The target is a bacterial DUF4440 domain-containing protein.

Target sequence: MMKTRVLVCLLWLVGSLAHAQNSAASAQASESLLIALENGWNQAQLHHDSKALDGLVADTFISTDNDGTFMTKAQFLADNADRSYAPSLMTNSDERIFLYGNVAVVAGIYHAKGLNKGKPFDHYGRFTDTWAYLNGKWLCVATHTSALKKKP

Starting minibinder sequence: VSDSSDSINGVSEAAIRRYIAILRAGGQNDVDTLLRLVRGQVDEHAEKHPEDATLSDDEVDARILALIRA

Structure prediction before any mutation:
């Protein structure tokens, strides 16, 4: 066997195996990571921890809602600090994760309940979050939320 | 007995180590950010299971920081 052919075959086989293993490990780690980040997001909102939330979203982050509300990152963090919205529960379910290399989309159902300006609320919504790997860190670049008309 | 050495307010140290490792793999390496995110998970459990919340805030922070630095 020629040394050049052996090196090419070994590099190709090692590259293919390493790529397949890295893709499988990366996909699993990326899915677990995105679930962990979404859970961290809910905790930051539940406790009005805008410093934690700042660490989860990109500088270019935008938020849109089903009523046409649009927020920049600064507006979103300021809104999170407003304690007149006082959730006692924020959980996600039915998460679907779609990986596109350095971009990911997470869609799911959120359940939020608590007090808003002293009035009880209990609602479900659909979220769609776009995450990007930016300068060595996964950060949310966009969120959209819409209310569910019926409990899931 | 083994629960106090293997858990922080009812959350296993193994689960916390895994959560930290997952966050680090995604580029979350700032110690304060890691502490805040881990506290969120531990505090959520304590809110649901107050019988497990046996440590002071300072003790919880110290134990989580030890896992972050490990």
């Amino acid at each position: 066997m020629m040394k050049t052919r052996v090196l090419v075959c070994l590099l190709w086989l090692v590259g293919s195996l390493a790529h397949a293993q890295n893709s499988a490990a990366s996909a699993q780690a990326s899915e677990s990571l995105l679930i962990a980040l979404e859970n961290g997001w809910n905790q930051a909102q539940l406790h009005h921890d805008s410093k934690a939330l700042d660490g989860l979203v990109a500088d270019t982050f935008i938020s849109t809602d089903n009523d046409g509300t649009f927020m920049t990152k600064a507006q979103f963090l300021a809104d999170n600090a407003d304690r007149s919205y006082a959730p006692s529960l924020m959980t996600n379910s039915d998460e679907r994760i779609f990986l596109y290399g350095n971009v990911a989309v997470v869609a799911g159902i959120y359940h939020a309940k608590g007090l808003n300006k002293g009035k009880p609320f209990d609602h479900y919504g659909r979220f769609t979050d776009t995450w990007a790997y930016l300068n060595g860190k996964w950060l949310c670049v966009a969120t959209h939320t819409s209310a569910l008309k019926k409990k899931p | 007995v083994s629960d106090s050495s293997d858990s922080i307010n009812g959350v296993s140290e193994a689960a916390i180590r895994r959560y930290i490792a997952i966050l680090r793999a995604g580029g979350q390496n700032d110690v304060d950010t890691l502490l805040r995110l881990v506290r969120g998970q531990v505090d959520e459990h304590a809110e649901k299971h107050p019988e497990d919340a046996t440590l002071s805030d300072d003790e919880v922070d110290a134990r989580i920081l030890a896992l972050i630095r490990a």

All structures here are predicted, and every effect on binding is computed from them rather than measured.

Does p.Gln28Tyr give this binder better predicted affinity for the target than the starting design has?

Result: Yes, far better predicted affinity. In the binder's loop, Gln28 rests against target Lys137 and hydrogen-bonds to the backbone of Gly55. Tyr28 instead bonds to the backbone of target Trp138 and nestles among Leu37, Leu56, Lys137 and Trp138. The ring probably fills a largely hydrophobic pocket that glutamine leaves partly empty. This candidate becomes the incumbent, the design on which further edits are made.

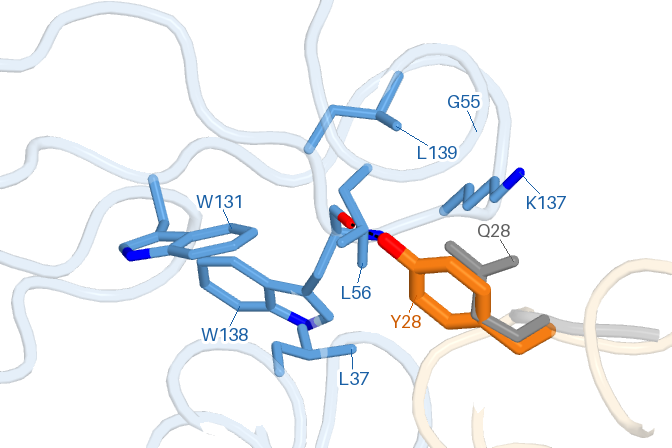
The p.Gln28Tyr site, with the old side chain gray, the new one orange, and target residues including Leu37, Leu56, Lys137 and Trp138 blue. The close-ups each come from a single predicted structure, whose polar contacts are dashed; the discussion ignores those that don't recur across predictions.

Is p.Ile22Leu/p.Asp43Leu predicted to weaken the interaction between the binder and the target?

Result: No, the modelled interaction tightens. In the binder's first helix, Leu22 keeps isoleucine's contacts with target Ser32 and Leu33. In the second, Asp43 only grazes target Gln43, whereas Leu43 lies against His47. That new packing may help, but neither edit can be credited alone. Both carry forward into the new incumbent.

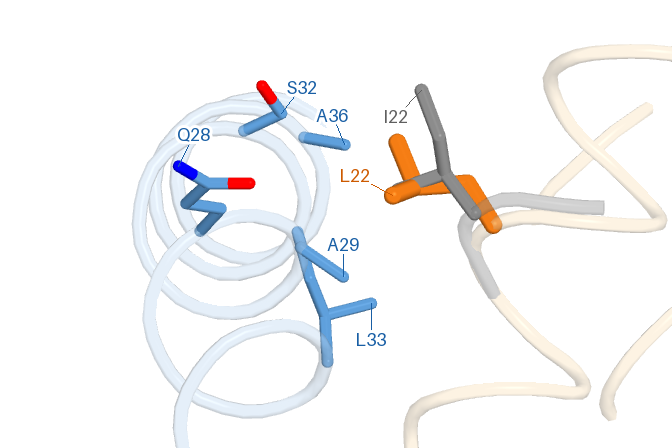
The p.Ile22Leu edit beside target Ala29, Ser32, Leu33 and Ala36.

Is p.Thr33Tyr an upgrade over the incumbent for predicted binding?

Result: No, it is a large predicted downgrade. Thr33, in the binder's second helix, hardly reaches target Gly55. Tyrosine contacts both Gly55 and Ala52 and hydrogen-bonds to the Ala52 backbone, yet binder Leu22 loses target Leu33. The bulky ring may gain its contacts by shifting the binder's overall fit. Thr33 stays.

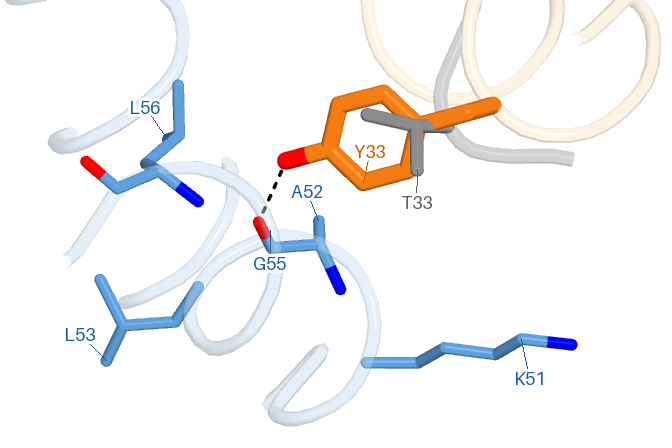
The p.Thr33Tyr edit with target Lys51, Ala52, Gly55 and Leu56.

Does p.Arg36Lys give better predicted affinity than the incumbent has?

Result: No, much poorer predicted affinity. Arg36, in the binder's second helix, forms a salt bridge with target Asp49 and lies along Asp49, Lys51 and Ala52, despite the like charge of Lys51. Lysine retains only the salt bridge. Binder Gln41 gains contacts and Leu43 moves from target His47 to Gln43, while binder Leu22 and Leu37 lose target Leu33 and Leu56, respectively. Arginine's broad tip seems to supply packing as well as charge, and it is kept.

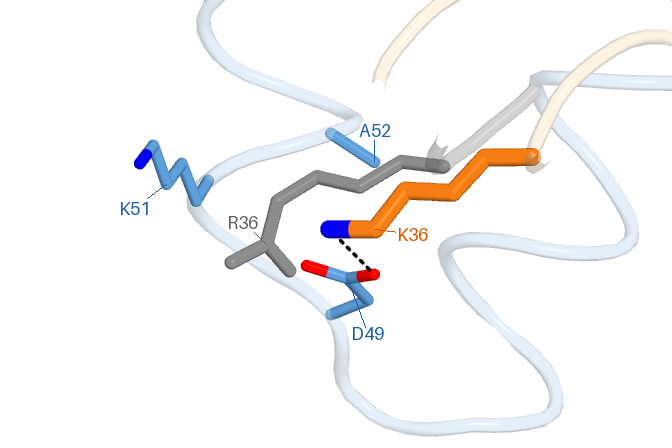
The p.Arg36Lys edit with target Asp49, Lys51 and Ala52.

Does p.Gly40Phe/p.Leu43Glu weaken the modelled interaction?

Result: No, the modelled interaction is essentially unaffected. On the binder's second helix, Gly40 only brushes target Gln43, while Phe40 spreads across Gln43, Ala44, His47, Asp49 and Ala52. However, Glu43 gives up most of leucine's contact with target His47, binder Glu47 loses its hydrogen bond to that histidine, and binder Glu44 stops packing against target Gln43. Gains and losses may cancel. Neither edit is adopted.

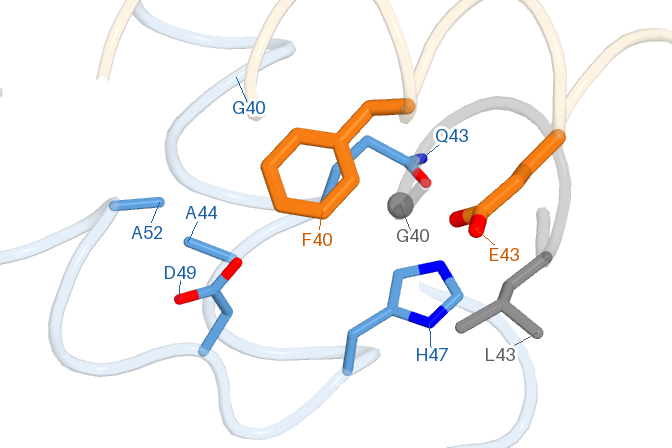
The p.Gly40Phe/p.Leu43Glu edits with target Gln43, Ala44, His47, Asp49 and Ala52.

Is p.Leu37Glu/p.Glu47Asp an upgrade for predicted binding?

Result: No, it is a steep predicted downgrade. In the incumbent's second helix, Leu37 sits against target Gly40 and Leu56, and Glu47 hydrogen-bonds to target His47. The candidate cannot be placed reliably on the target, so its contacts are unknown. A charge on a nonpolar patch is plausibly costly, and aspartate has less reach than glutamate, but the two effects cannot be separated. The incumbent stands.

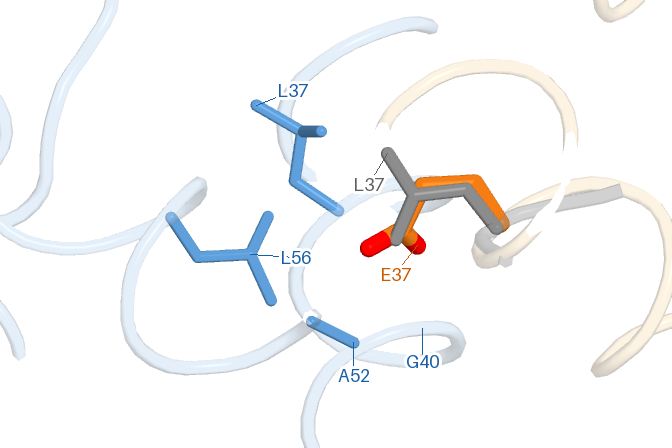
The p.Leu37Glu edit, laid onto the earlier design's pose, with target Leu37, Gly40, Ala52 and Leu56.

Does p.Tyr19Phe/p.Glu47Arg improve on the incumbent's predicted affinity?

Result: No, predicted affinity is far poorer. In the binder's first helix, Phe19 touches target Ala36 just as tyrosine does. In the second, Arg47 trades glutamate's hydrogen bond to target His47 for contact with Leu89. The lost bond and reversed charge are possible causes, though removing the tyrosine hydroxyl could also matter. Both edits are dropped.

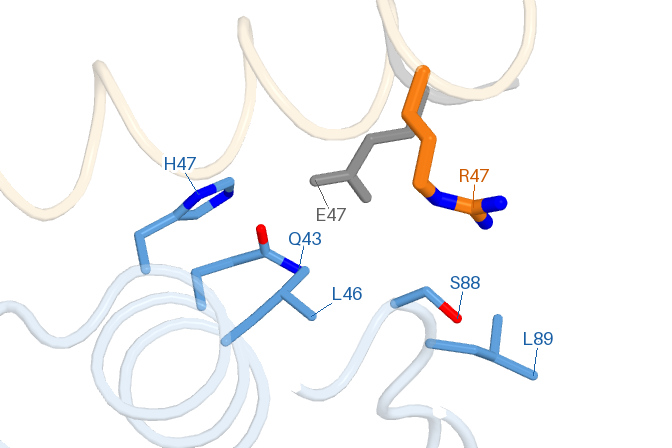
The p.Glu47Arg edit with target Gln43, Leu46, His47 and Leu89.

Is p.Arg36Asn/p.Leu43Met expected to weaken the interaction?

Result: Yes, the predicted interaction weakens greatly. Short, neutral Asn36 only skims target Asp49 and Ala52, without arginine's salt bridge, and Met43 leans on target Gln43 instead of His47. Binder Leu37 shifts from target Leu56 to target Leu37, while binder Glu44 and Glu47 lose contacts with target Gln43 and His47. Given the lysine candidate, losing Arg36 probably contributes, although this pair does not isolate it. Neither edit is kept.

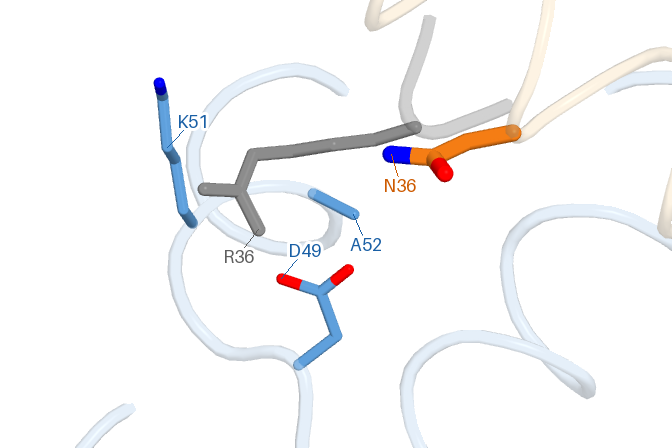
The p.Arg36Asn edit with target Asp49, Lys51 and Ala52.

Is p.Leu22Phe/p.Leu43Gln an upgrade over the incumbent for computed binding?

Result: No, it is a major computed downgrade. Binder Phe22 keeps target Ser32 but loses the Leu33 contact that both leucine and isoleucine make. Binder Gln43 stays against target His47 and adds a hydrogen bond to it. This suggests that the rigid ring fits poorly at position 22, though the glutamine may share responsibility. Both leucines remain.

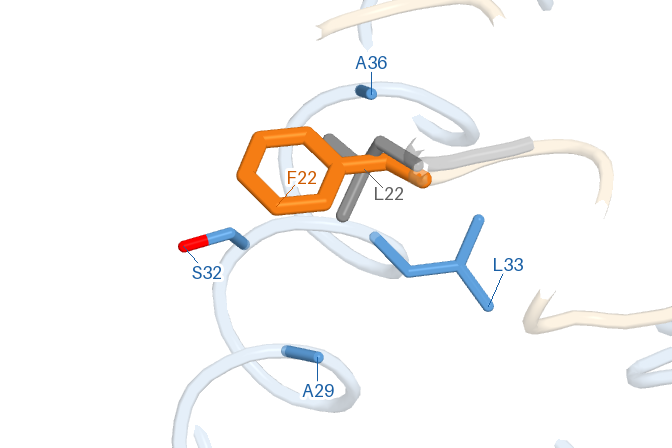
The p.Leu22Phe edit with target Ala29, Ser32, Leu33 and Ala36.

Does p.Tyr28Arg give the binder better predicted affinity?

Result: No, far poorer predicted affinity. The loop's Tyr28 lies among target Leu37, Leu56, Lys137 and Trp138, and with arginine there, no dependable binding arrangement emerges. A flexible, positively charged side chain probably suits neither the leucines nor the neighbouring lysine. Tyr28 is retained.

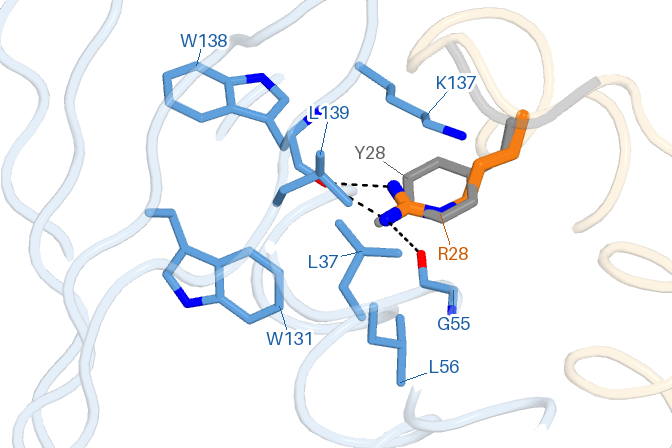
The p.Tyr28Arg edit with target Leu37, Leu56, Lys137 and Trp138.

Does p.Gly26Glu weaken the predicted interaction?

Result: Yes, it weakens the predicted interaction severely. Gly26, at the end of the binder's first helix, makes a backbone-to-backbone hydrogen bond with target Trp138. With glutamate, the binder's placement becomes uncertain. Glycine permits close approach and unusual backbone angles, and this bond may need either. The edit is discarded.

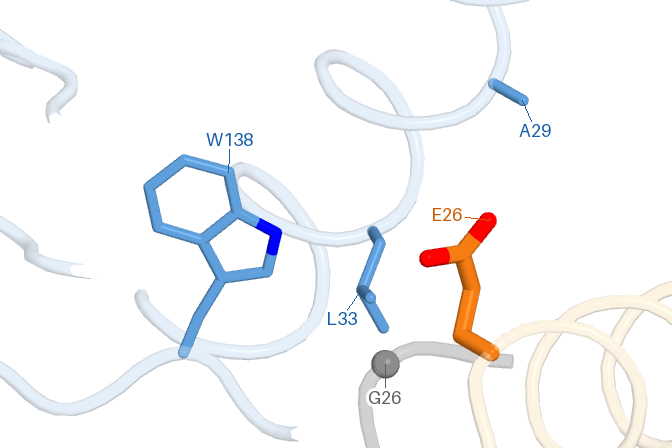
The p.Gly26Glu edit with target Ala29, Leu33 and Trp138.

Is p.Arg39Tyr an upgrade for modelled binding?

Result: No, it is a large modelled downgrade. Arg39, in the binder's second helix, makes only glancing contact with target Asp49, and tyrosine finds no consistent partner. Binder Arg36 loses its packing against Asp49, while binder Tyr28 gains a hydrogen bond to the target's Gly55 backbone. Positive charge near Asp49 may be useful, but these small changes do not fully explain so large a drop. Arg39 stays.

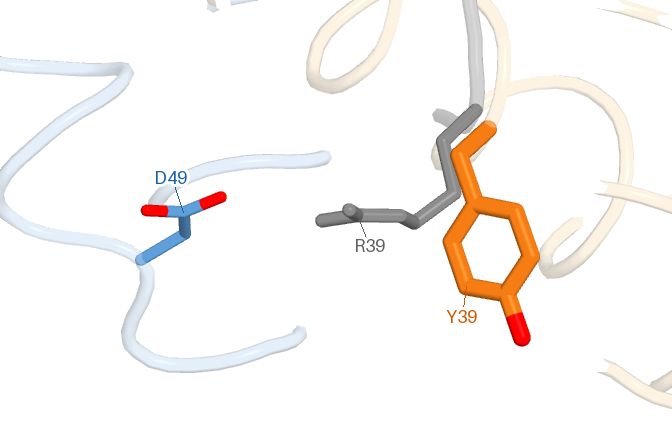
The p.Arg39Tyr edit with target Asp49.

Does p.Tyr19Arg give better predicted affinity than the incumbent has?

Result: Yes, better predicted affinity. Arg19, in the binder's first helix, rests on target Ala36 as tyrosine does, presumably through the nonpolar part of its side chain. Elsewhere, binder Glu44 stops packing against target Gln43, so the contacts do not explain the gain. This candidate becomes the incumbent.

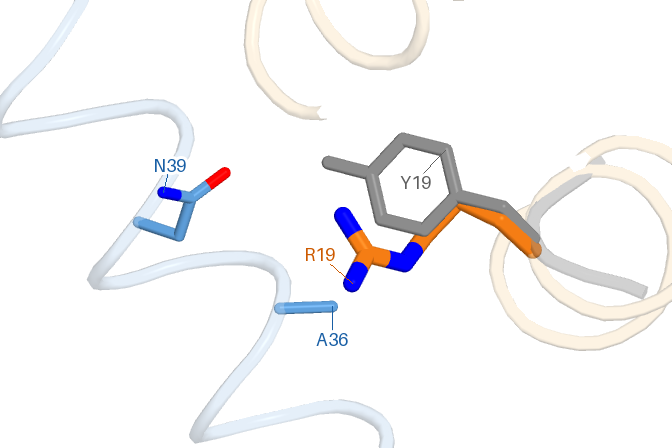
The p.Tyr19Arg edit with target Ala36 and Asn39.

Is p.Tyr28Gly predicted to weaken the interaction?

Result: Yes, the predicted interaction is far weaker. Glycine removes the ring that links the binder's loop to target Leu37, Leu56, Lys137 and Trp138, and the candidate has no trustworthy docked position. Along with the glutamine and arginine comparisons, this suggests that tyrosine anchors the interface. The incumbent is unchanged.

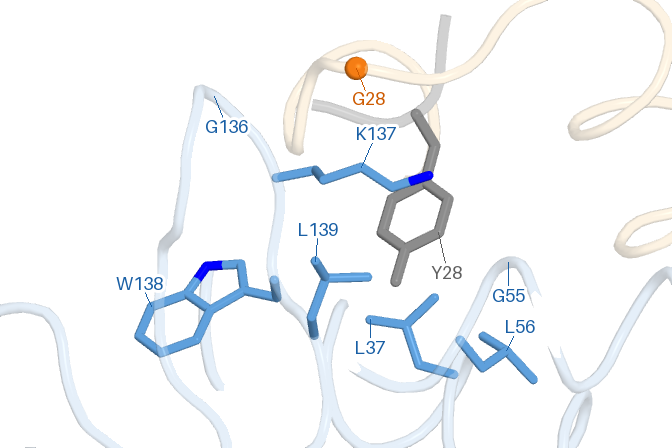
The p.Tyr28Gly edit with target Leu37, Leu56, Lys137 and Trp138.

Is p.Val31Glu an upgrade over the incumbent for predicted binding?

Result: No, it is predicted to be a sideways move. Neither valine nor glutamate makes lasting contact with the target from this position early in the binder's second helix, which is probably why the added charge matters little. Val31 is kept.

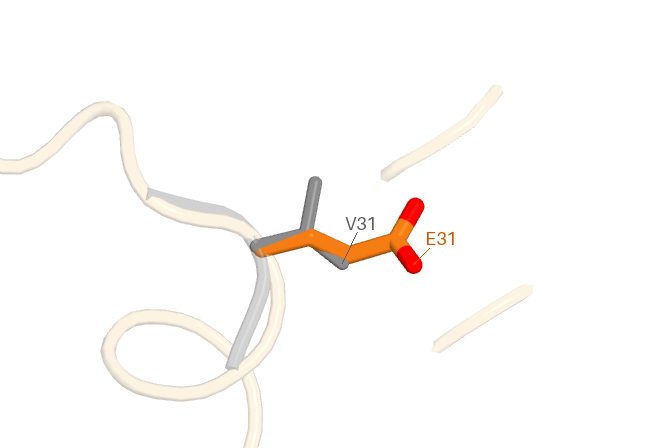
The p.Val31Glu edit, with no target residue close enough to be drawn.

Does p.Arg18Glu give better predicted affinity than the incumbent has?

Result: No, predicted affinity is about equal. Position 18, in the binder's first helix, does not consistently engage the target with either side chain, which likely explains why even a charge reversal is tolerated. Arg18 remains.

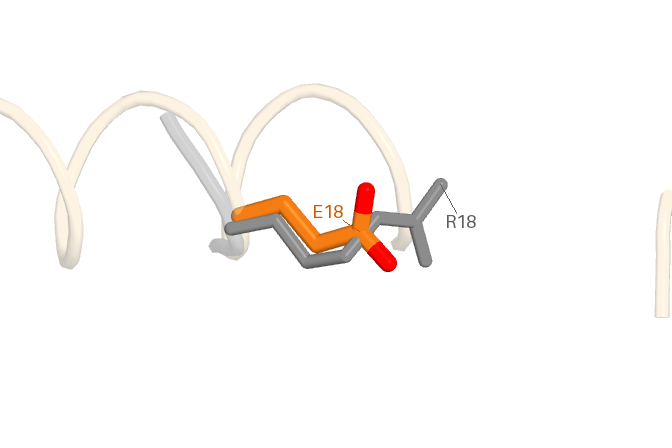
The p.Arg18Glu edit, with no target residue near enough to show.

The best design overall carries p.Tyr19Arg/p.Ile22Leu/p.Gln28Tyr/p.Asp43Leu. It has a confidently modelled interface and is predicted to bind far better than the starting design.

Final sequence: VSDSSDSINGVSEAAIRRRIALLRAGGYNDVDTLLRLVRGQVLEHAEKHPEDATLSDDEVDARILALIRA

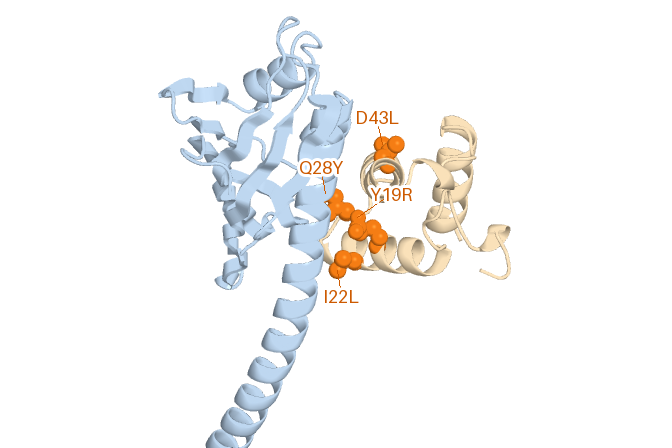
The final complex, with the target pale blue, the binder pale orange, and side chains that differ from the start as orange spheres.

Against this target, the predictions favor tyrosine at binder position 28, where it can pack among target Leu37, Leu56, Lys137 and Trp138 and hydrogen-bond to the Trp138 backbone. They also favor glycine at 26, for its own backbone bond to Trp138, and arginine at 36, which combines packing with a salt bridge to target Asp49. Arginine is preferred over tyrosine at binder 39, where it also pairs with Asp49 in the final model, and at 19, beside target Ala36.

Less certainly, because the evidence comes from paired edits, they favor leucines at binder 22, 37 and 43, facing target Leu33, Leu56 and His47 respectively, and a hydrogen-bonding glutamate at binder 47. Binder positions 18 and 31 tolerate glutamate without benefit.

The predictions argue against removing the ring at binder 28, putting glutamate at 26, treating lysine as equivalent to arginine at 36, or adding tyrosine's bulk at 33, where new contacts come at the expense of an existing one. A charge at 37 and an aromatic ring at 22 are probably best avoided too.